# Fitting a minibinder to the strands and loops of an Anopheles galectin

This site on a galectin from Anopheles poses a problem of mixed chemistry. Exposed prolines, aliphatic side chains and a tryptophan lie among arginines, aspartates and asparagines, so a binder has to cover nonpolar surface without stranding the polar groups beside it. The structures and binding effects described here are all model predictions, and experiments might show something different.

Target sequence: MAQLPVYNPPSPFLGQLPSGLGLYRKITIRGRMTHDMFNINLQVGPNVDPRDNSALHISIRPREGLIVRNTYQFQSWGVEERFGGCPVQKRSYFDVSITVKPDSYGIAVNGCHFCDFNHRMPYASVRFIHTGPGAQIDAIITE

Starting minibinder, 73 residues: MAKTVEELREIALERFEEKFAKGDQDFKSQGYGEIQFEVTDEDGNPRFLIFSAFYDEDDNALKLSYSMNPINQ

Folding the sequences together gives this model.
């Protein structure tokens, strides 16, 4: 299994998170949008078809002016959180950072805090990261 | 005998075209579809071959990308 950090990974990409997630660990995804949507999923298992449970789904949608946050559980999408607009523009570089906090994921975009997404399932169950098409990814880094 | 990546690409493309033509809700709401196969690489290791497709409005065509990812943990 590909392990982080990775540089210039293929698209789509599936990577294993070393030792899973822990409090105040951070994942950073840097890239450039090539299309109107790019998705990041923190998953409990490696499958995307059908998709394994996803504790955090982030969908960057510059044309719609949104970054959608959600979960995927039992082959079903949860309730979307759509607040905050979209500081990422089409065909633009981006940096998305995800920090594990006790009650939420802290999500920063381009160096600025964007939102908190409350845990809907245990972060300790996450073992994988998936990134979809729609961006050229420069790096996926853990700290 | 195992199928080649090119044979699986053709299968995936046919399935994506069907999903797109039927107005597949995930295709519309997620902006792309994904189809996964289990394959064996040149070294005999199991991998997920993941195809992703999105509709490129500028070219009026489905665009396919793929990657091969390890299954073992």
């Amino acid at each position: 299994m590909a392990q982080l950090p990775v540089y210039n990974p293929p698209s789509p990409f599936l990577g294993q998170l070393p030792s899973g997630l822990g409090l105040y660990r951070k994942i950073t995804i840097r890239g450039r949008m090539t299309h109107d949507m790019f998705n990041i999923n923190l998953q409990v298992g490696p499958n995307v078809d059908p998709r394994d449970n996803s504790a955090l789904h982030i969908s960057i949608r510059p044309r719609e002016g949104l970054i959608v946050r959600n979960t995927y559980q039992f082959q079903s999408w949860g309730v979307e959180e759509r607040f905050g607009g979209c500081p990422v523009q089409k065909r633009s570089y981006f940096d998305v950072s995800i920090t594990v906090k006790p009650d939420s994921y802290g999500i920063a975009v381009n160096g600025c805090h964007f939102c908190d997404f409350n845990h809907r399932m245990p972060y300790a169950s996450v073992r994988f990261i998936h990134t979809g098409p729609g961006a050229q990814i420069d790096a996926i880094i853990t700290e | 005998m195992a199928k080649t990546v090119e044979e699986l690409r053709e299968i995936a493309l046919e399935r994506f075209e069907e999903k797109f033509a039927k107005g597949d809700q995930d295709f519309k709401s997620q902006g792309y579809g994904e189809i996964q196969f289990e394959v064996t690489d040149e070294d005999g290791n199991p991998r997920f071959l993941i195809f992703s497709a999105f509709y490129d409005e500028d070219d009026n065509a489905l665009k396919l990308s793929y990657s091969m990812n390890p299954i073992n943990q």

Each step applies one or more swaps to the running best, initially the starting design, and is compared with it. Galectin residues are always marked as the target's; all others belong to the binder.

## Strand 1 and the neighbouring helix

Step 1 combines G31V, E34Q and D56H. E34, on strand 1, forms a salt bridge with target R51, hydrogen-bonds to target H130 and rests against target V48. Loop residue G31 grazes target M37, and D56 on strand 2 grazes target H35. The variant ranks worse and is dropped. It cannot be placed reliably on the target, so its contacts are unknown. Losing the charge opposite target R51 is a plausible cause, though the other swaps may contribute.

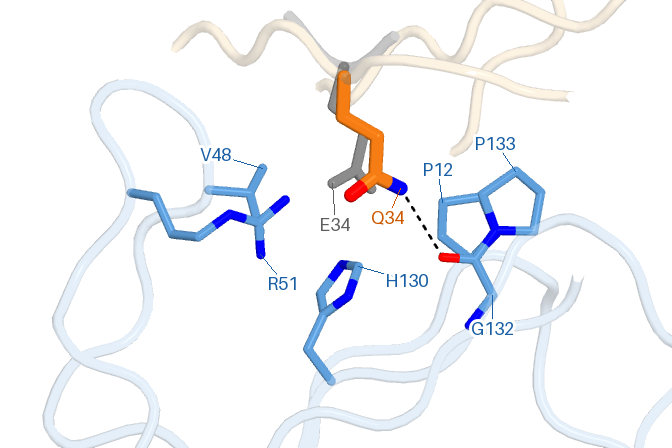
E34Q near target V48, R51 and H130, with the old side chain gray, the new one orange and target residues blue. Each close-up shows one of several predicted models, with close polar atoms joined by dashes; the description keeps to bonds found in a majority of the models.

Step 2 makes S29Q in helix 2, where the serine only brushes target R61. The ranking hardly moves, and the swap is not kept. Q29 reaches target W77 and hydrogen-bonds through its backbone to target R61, while Y32 gains contact with target G132. Added contacts alone do not guarantee a better design.

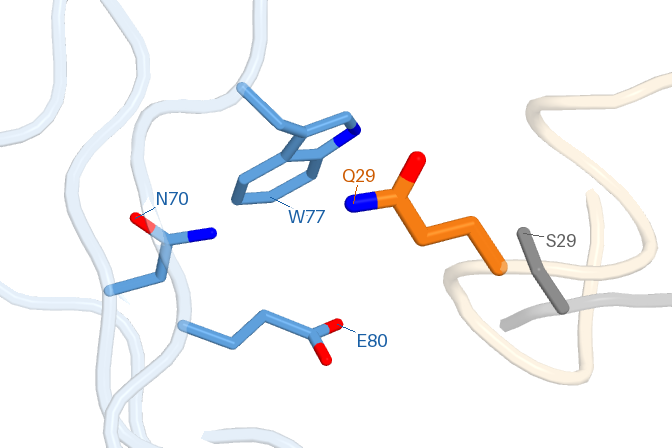
S29Q beside target N70, W77 and E80.

Step 3 tries Q25E, at a helix 2 position with no lasting contact with the target. The result is about level, so the starting design stays. E25 finds no steady partner either, which probably explains why the new charge matters so little.

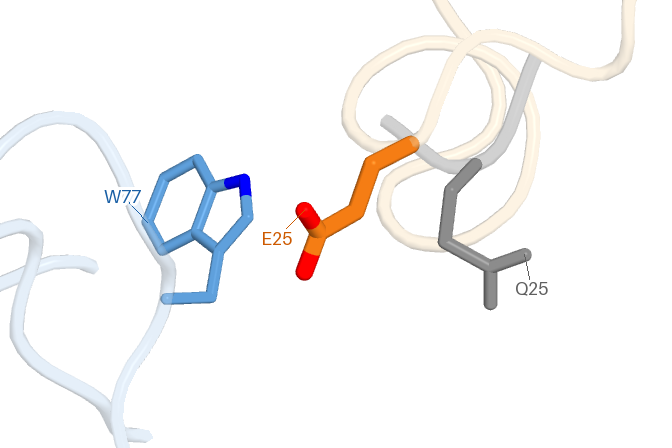
Q25E and target W77, with the old binder laid onto the new pose.

Step 4 pairs I35R on strand 1 with I71V in the C-terminal loop. I35 lightly touches target D49, and I71 has no regular partner. The modelled interface improves, making this the running best. R35 forms a salt bridge with target D49, and V71 grazes target M1. Elsewhere, Q30 settles against target H57 and E57 against target R63. Giving an aspartate a positive partner is the likeliest benefit, although the swaps are not tested separately.

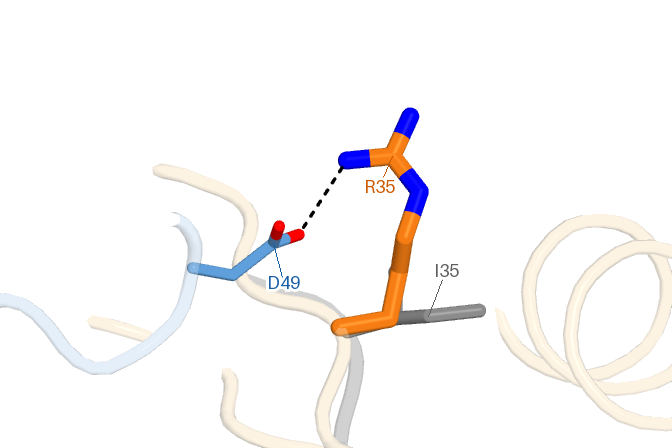
I35R next to target D49.

## Strand 3 and the target's prolines

Step 5 makes S65A on strand 3 and reverses the loop swap with V71I. S65 sits at the edge of contact with target S11, P12 and P133, as V71 does with target M1. This design ranks better, and both swaps carry forward. The new residues keep the same faint contacts, and Q30 loses its packing against target H57, so the contacts do not explain the gain. A methyl group may simply suit the proline rings better than a hydroxyl does.

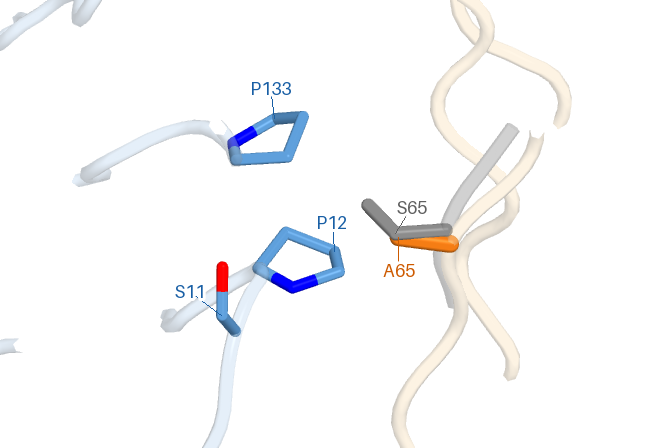
S65A among target S11, P12 and P133.

Step 6 changes the next strand position with Y66E. The tyrosine only skims target S11 and P12. This single swap improves the modelled interface and joins the running best. E66 is just as peripheral, but other contacts shift. A65 meets target P133, and Q36 and N69 gain hydrogen bonds to the backbone of target P46 and P12, respectively. Hydrogen bonds disappear between Q30 and target E80, and between Y32 and target N41 and R51. The benefit appears indirect, perhaps from a small change in how the binder sits.

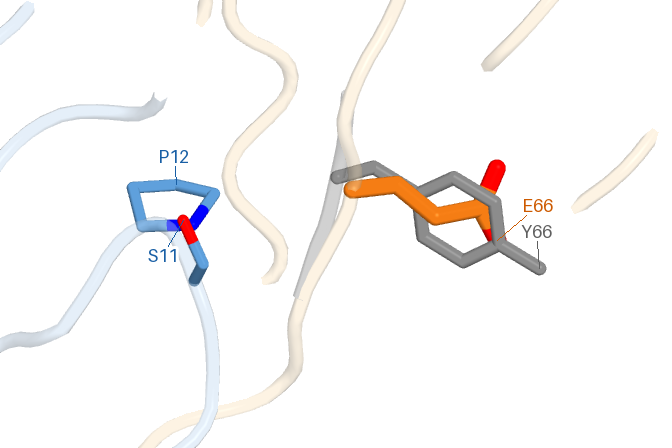
Y66E alongside target S11 and P12.

## The sheet face and its flanks

Step 7 brings together Q30L, S52L and N72Q. Q30, in helix 2, lies against target W77 and hydrogen-bonds to target H57 and, through its backbone, to target N39. S52 on strand 2 contacts target P133, and loop residue N72 brushes target M1 and Q16. The variant ranks far worse and is discarded. L30 loses the bond to target H57, while L52 adds contact with target P12 and Q72 leans on target M1. E34 lets go of target H130, and F48 of target L14. Lost polarity at position 30 or extra bulk at position 52 could be disturbing the fit.

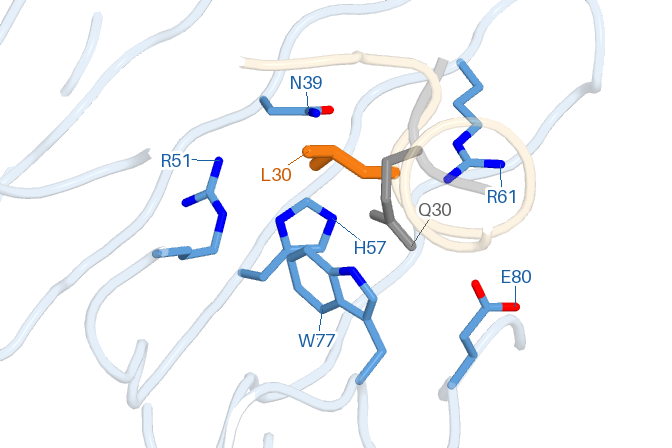
Q30L amid target N39, R51, H57, R61, W77 and E80.

Step 8 replaces acidic residues through E34N, D56I and D58S. E34 still engages target V48, R51 and H130, D56 now hydrogen-bonds to target H35, and loop residue D58 forms a salt bridge with target R63. Binding is predicted to be far weaker, and the running best stands. No dependable pose emerges. As in step 1, position 34 loses its charge, which suggests that the acid matters, but both steps also remove D56, so the cause remains open.

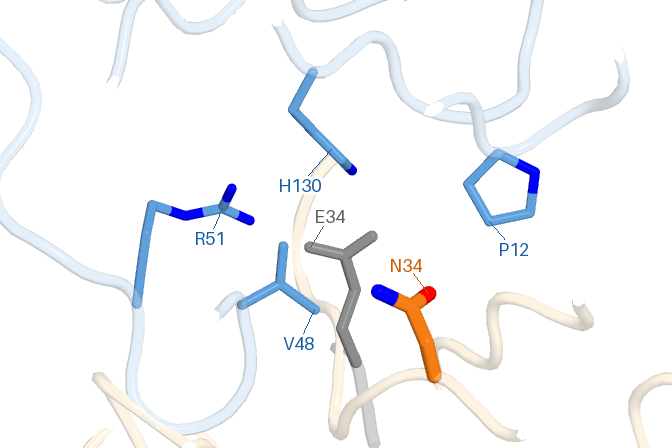
E34N near target P12, V48, R51 and H130, with the variant laid onto the earlier design's pose.

Step 9 tests I50S with E57F. I50, on strand 2, nestles among target P12, L14 and V48. Loop residue E57 forms a salt bridge with target R63 but lies near the like charge of target D36. The modelled interface deteriorates, so neither swap stays. S50 retains only a slight touch on target V48. F57 lies against target D36 and R63, with a backbone hydrogen bond to the aspartate, but the salt bridges from positions 57 and 58 are gone. Both the emptied hydrophobic patch and the lost charge pairing are plausible costs.

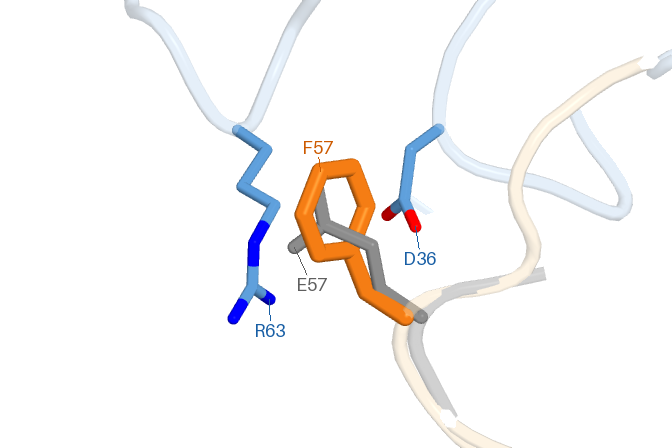
E57F beside target D36 and R63.

Step 10 repeats S29Q on the present running best, where the serine's backbone already hydrogen-bonds to target R61. Predicted binding is essentially unchanged, and serine remains. Q29 keeps that bond and again reaches target W77, a contact that seems to be worth little by itself.

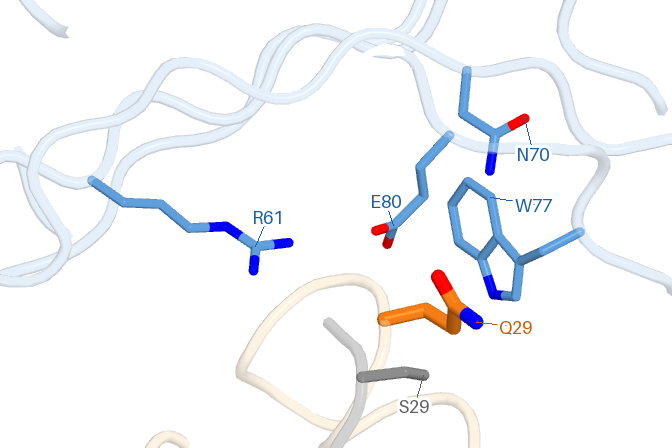
S29Q with target R61, N70, W77 and E80.

Step 11 applies Q30L and Q36L. Q30 contacts target N39, H57 and W77 as before. Q36, on strand 1, lies along target N47 and V48, hydrogen-bonds to the backbone of target P46 and V48, and uses its own backbone to bond to target D49. The pair ranks worse and is set aside. L30 rests on target H57 and W77, while L36 only grazes its surroundings, and neither makes hydrogen bonds. I50 also loses target V48. New links from K19 to target D49 and from N72 to target Q16 apparently fail to replace what the glutamine amides provide.

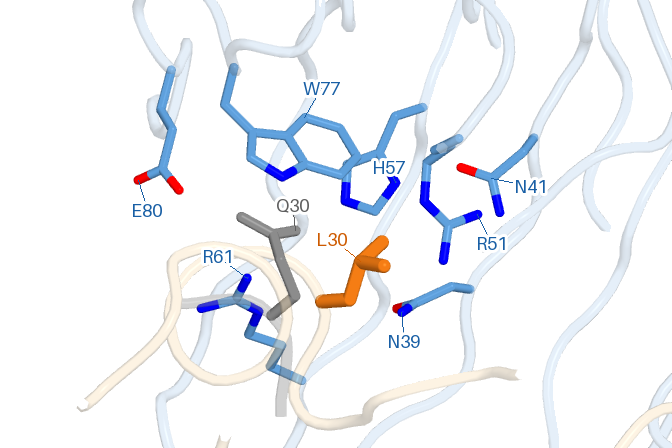
Q30L surrounded by target N39, N41, R51, H57 and W77.

Step 12 introduces A65S, N69Q and N72S. A65 touches target P133, and N72 skims target M1 and Q16. N69, on strand 3, hydrogen-bonds to the backbone of target P12 and L14 and lies against target F13 and L14. The modelled interface deteriorates sharply, and the swaps are dropped. Q69 keeps the packing but loses the bond to target L14, S65 loosens from target P133, and S72 stays marginal. The longer amide may fit the target backbone poorly, and a cost for serine at position 65 would agree with step 5.

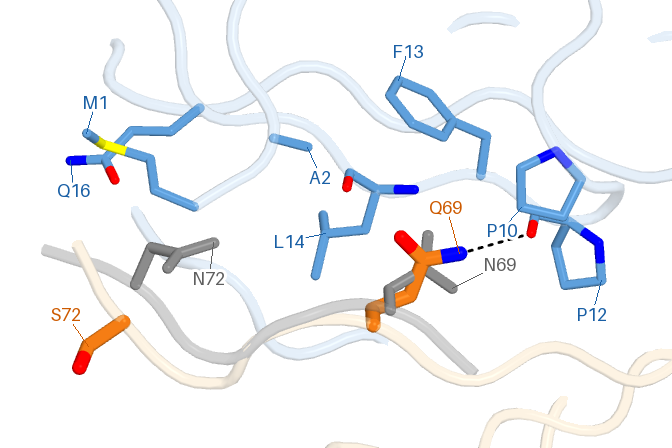
N69Q and N72S near target M1, P12, F13, L14 and Q16.

Step 13 couples E57D with Q73L. E57 pairs with target R63 close to target D36, while the terminal Q73 has no stable contact. The two designs rank about equally, leaving the running best in place. D57 preserves both the salt bridge and the nearby like charge, and L73 remains unengaged. Either length of acid seems acceptable at position 57.

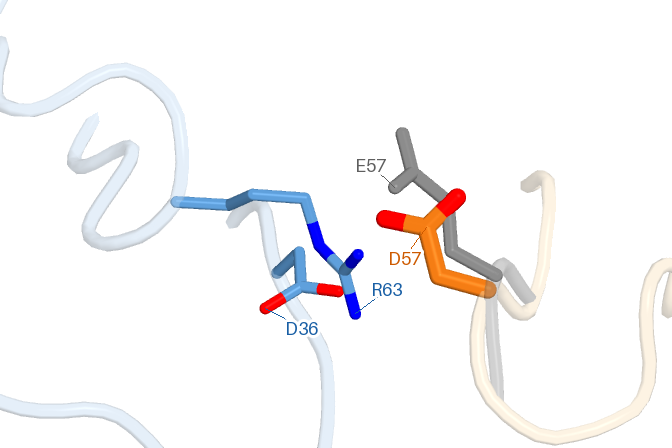
E57D with target D36 and R63.

## Helix 2, strand 1 and the loop between them

Step 14 combines Q25E, S29Q and E34D. Q25 has no steady partner, the S29 backbone bonds to target R61, and E34 contacts target V48, R51 and H130. The design is predicted to bind more tightly and becomes the running best. D34 keeps target V48 and the salt bridge with target R51 but gives up target H130. E25 stays free, and Q29 trades target R61 for target W77. Q30 gains a hydrogen bond to target R51, Q36 bonds to the backbone of target D49, and S52 meets target P12. Since the helix swaps are each neutral alone, the shorter acid is the likeliest contributor, perhaps by letting its neighbours approach, though a joint effect is possible.

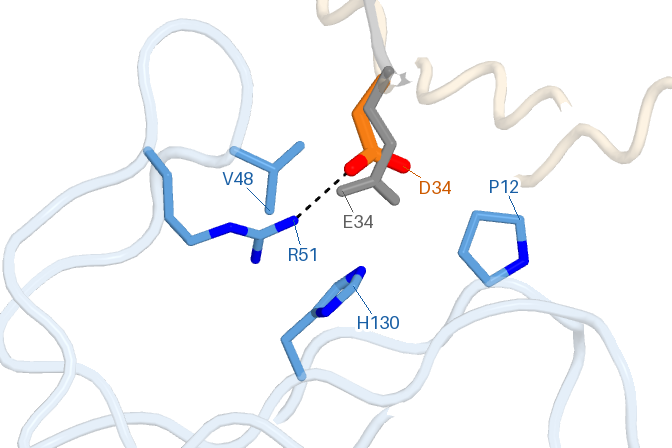
E34D among target P12, V48, R51 and H130.

Step 15 makes K28M and R35L. K28, in helix 2, has no persistent contact, and R35 at this point only grazes target D49. The variant ranks worse, so both basic residues stay. M28 is likewise unengaged, and L35 still brushes target D49. Q30 loses its bond to target R51, and Q36 exchanges bonds to the backbone of target P46 and D49 for one to target N47. Together with step 4, this suggests that positive charge near target D49 helps even without a steady salt bridge, although K28M may share the cost.

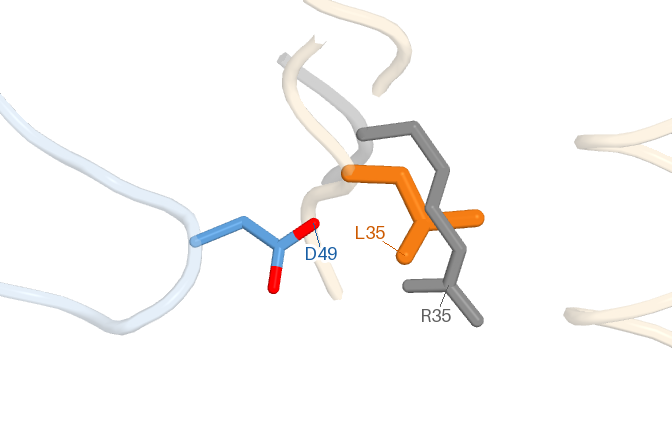
R35L next to target D49.

Step 16 applies F16L in helix 1, Y32T in the loop before strand 1, and R47H on strand 2. None of the old residues holds a steady contact, Y32 having lost its initial ones with target N39 and P133. The modelled interface improves, and all three swaps are kept. T32 sits against target P133, while L16 and H47 remain without partners. D26 gains a hydrogen bond to target W77, Q36 shifts a bond from target P46 to target N47, and S52 leaves target P12. The compact threonine may fit better beside the proline, but indirect effects of the other swaps cannot be excluded.

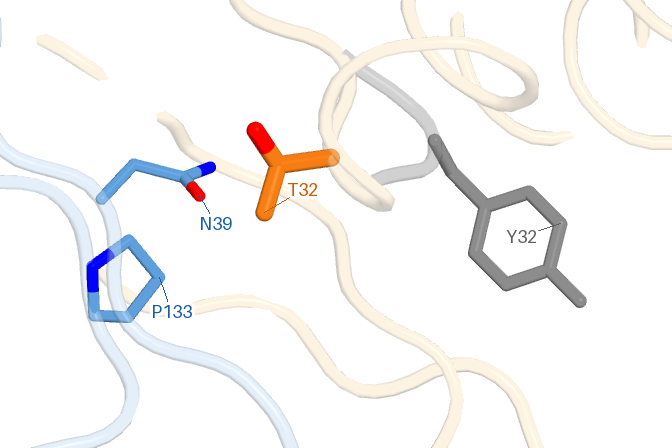
Y32T with target N39 and P133.

## The whole interface

The design from step 16 is the overall best. It ranks far better than the start, has a confidently predicted interface, and carries F16L, Q25E, S29Q, Y32T, E34D, I35R, R47H, S65A and Y66E.

Final sequence: MAKTVEELREIALERLEEKFAKGDEDFKQQGTGDRQFEVTDEDGNPHFLIFSAFYDEDDNALKLAESMNPINQ

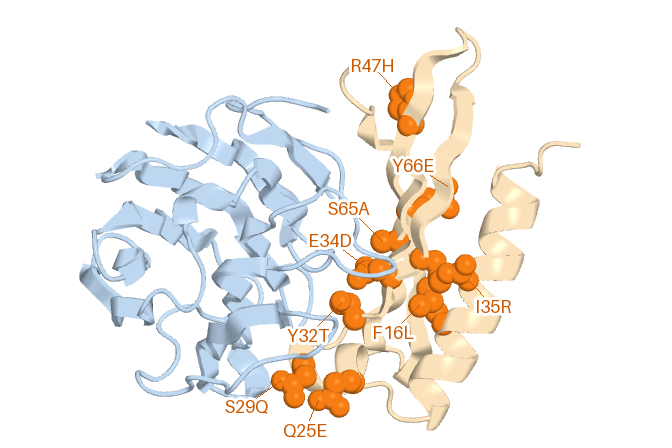
The final complex, with the target pale blue, the binder pale orange and side chains that differ from the start as orange spheres.

The predictions favor complementary charges on strand 1: an acid at position 34, probably best as aspartate, facing target R51, and arginine at 35 facing target D49. They also favor amides that can hydrogen-bond, with glutamine at 30 near target R51 and W77, glutamine at 36 along target N47 to D49, and asparagine at 69 against the backbone of target L14.

On the nonpolar surface, the preferred designs keep hydrophobic I50 against target P12, L14 and V48, with F48 alongside, and place small side chains at 32, 52 and 65 around target P133. Glutamate is favored over tyrosine at 66 despite little direct contact, and either acid serves at 57.

The changes to avoid, all judged from combined swaps, are neutralizing position 34 or the acidic stretch from 56 to 58, putting leucine at 30, 35, 36 or 52, shrinking I50 to serine, and lengthening N69. Overall, the predictions favor a snug hydrophobic patch bordered by matched charges and amides over added nonpolar bulk.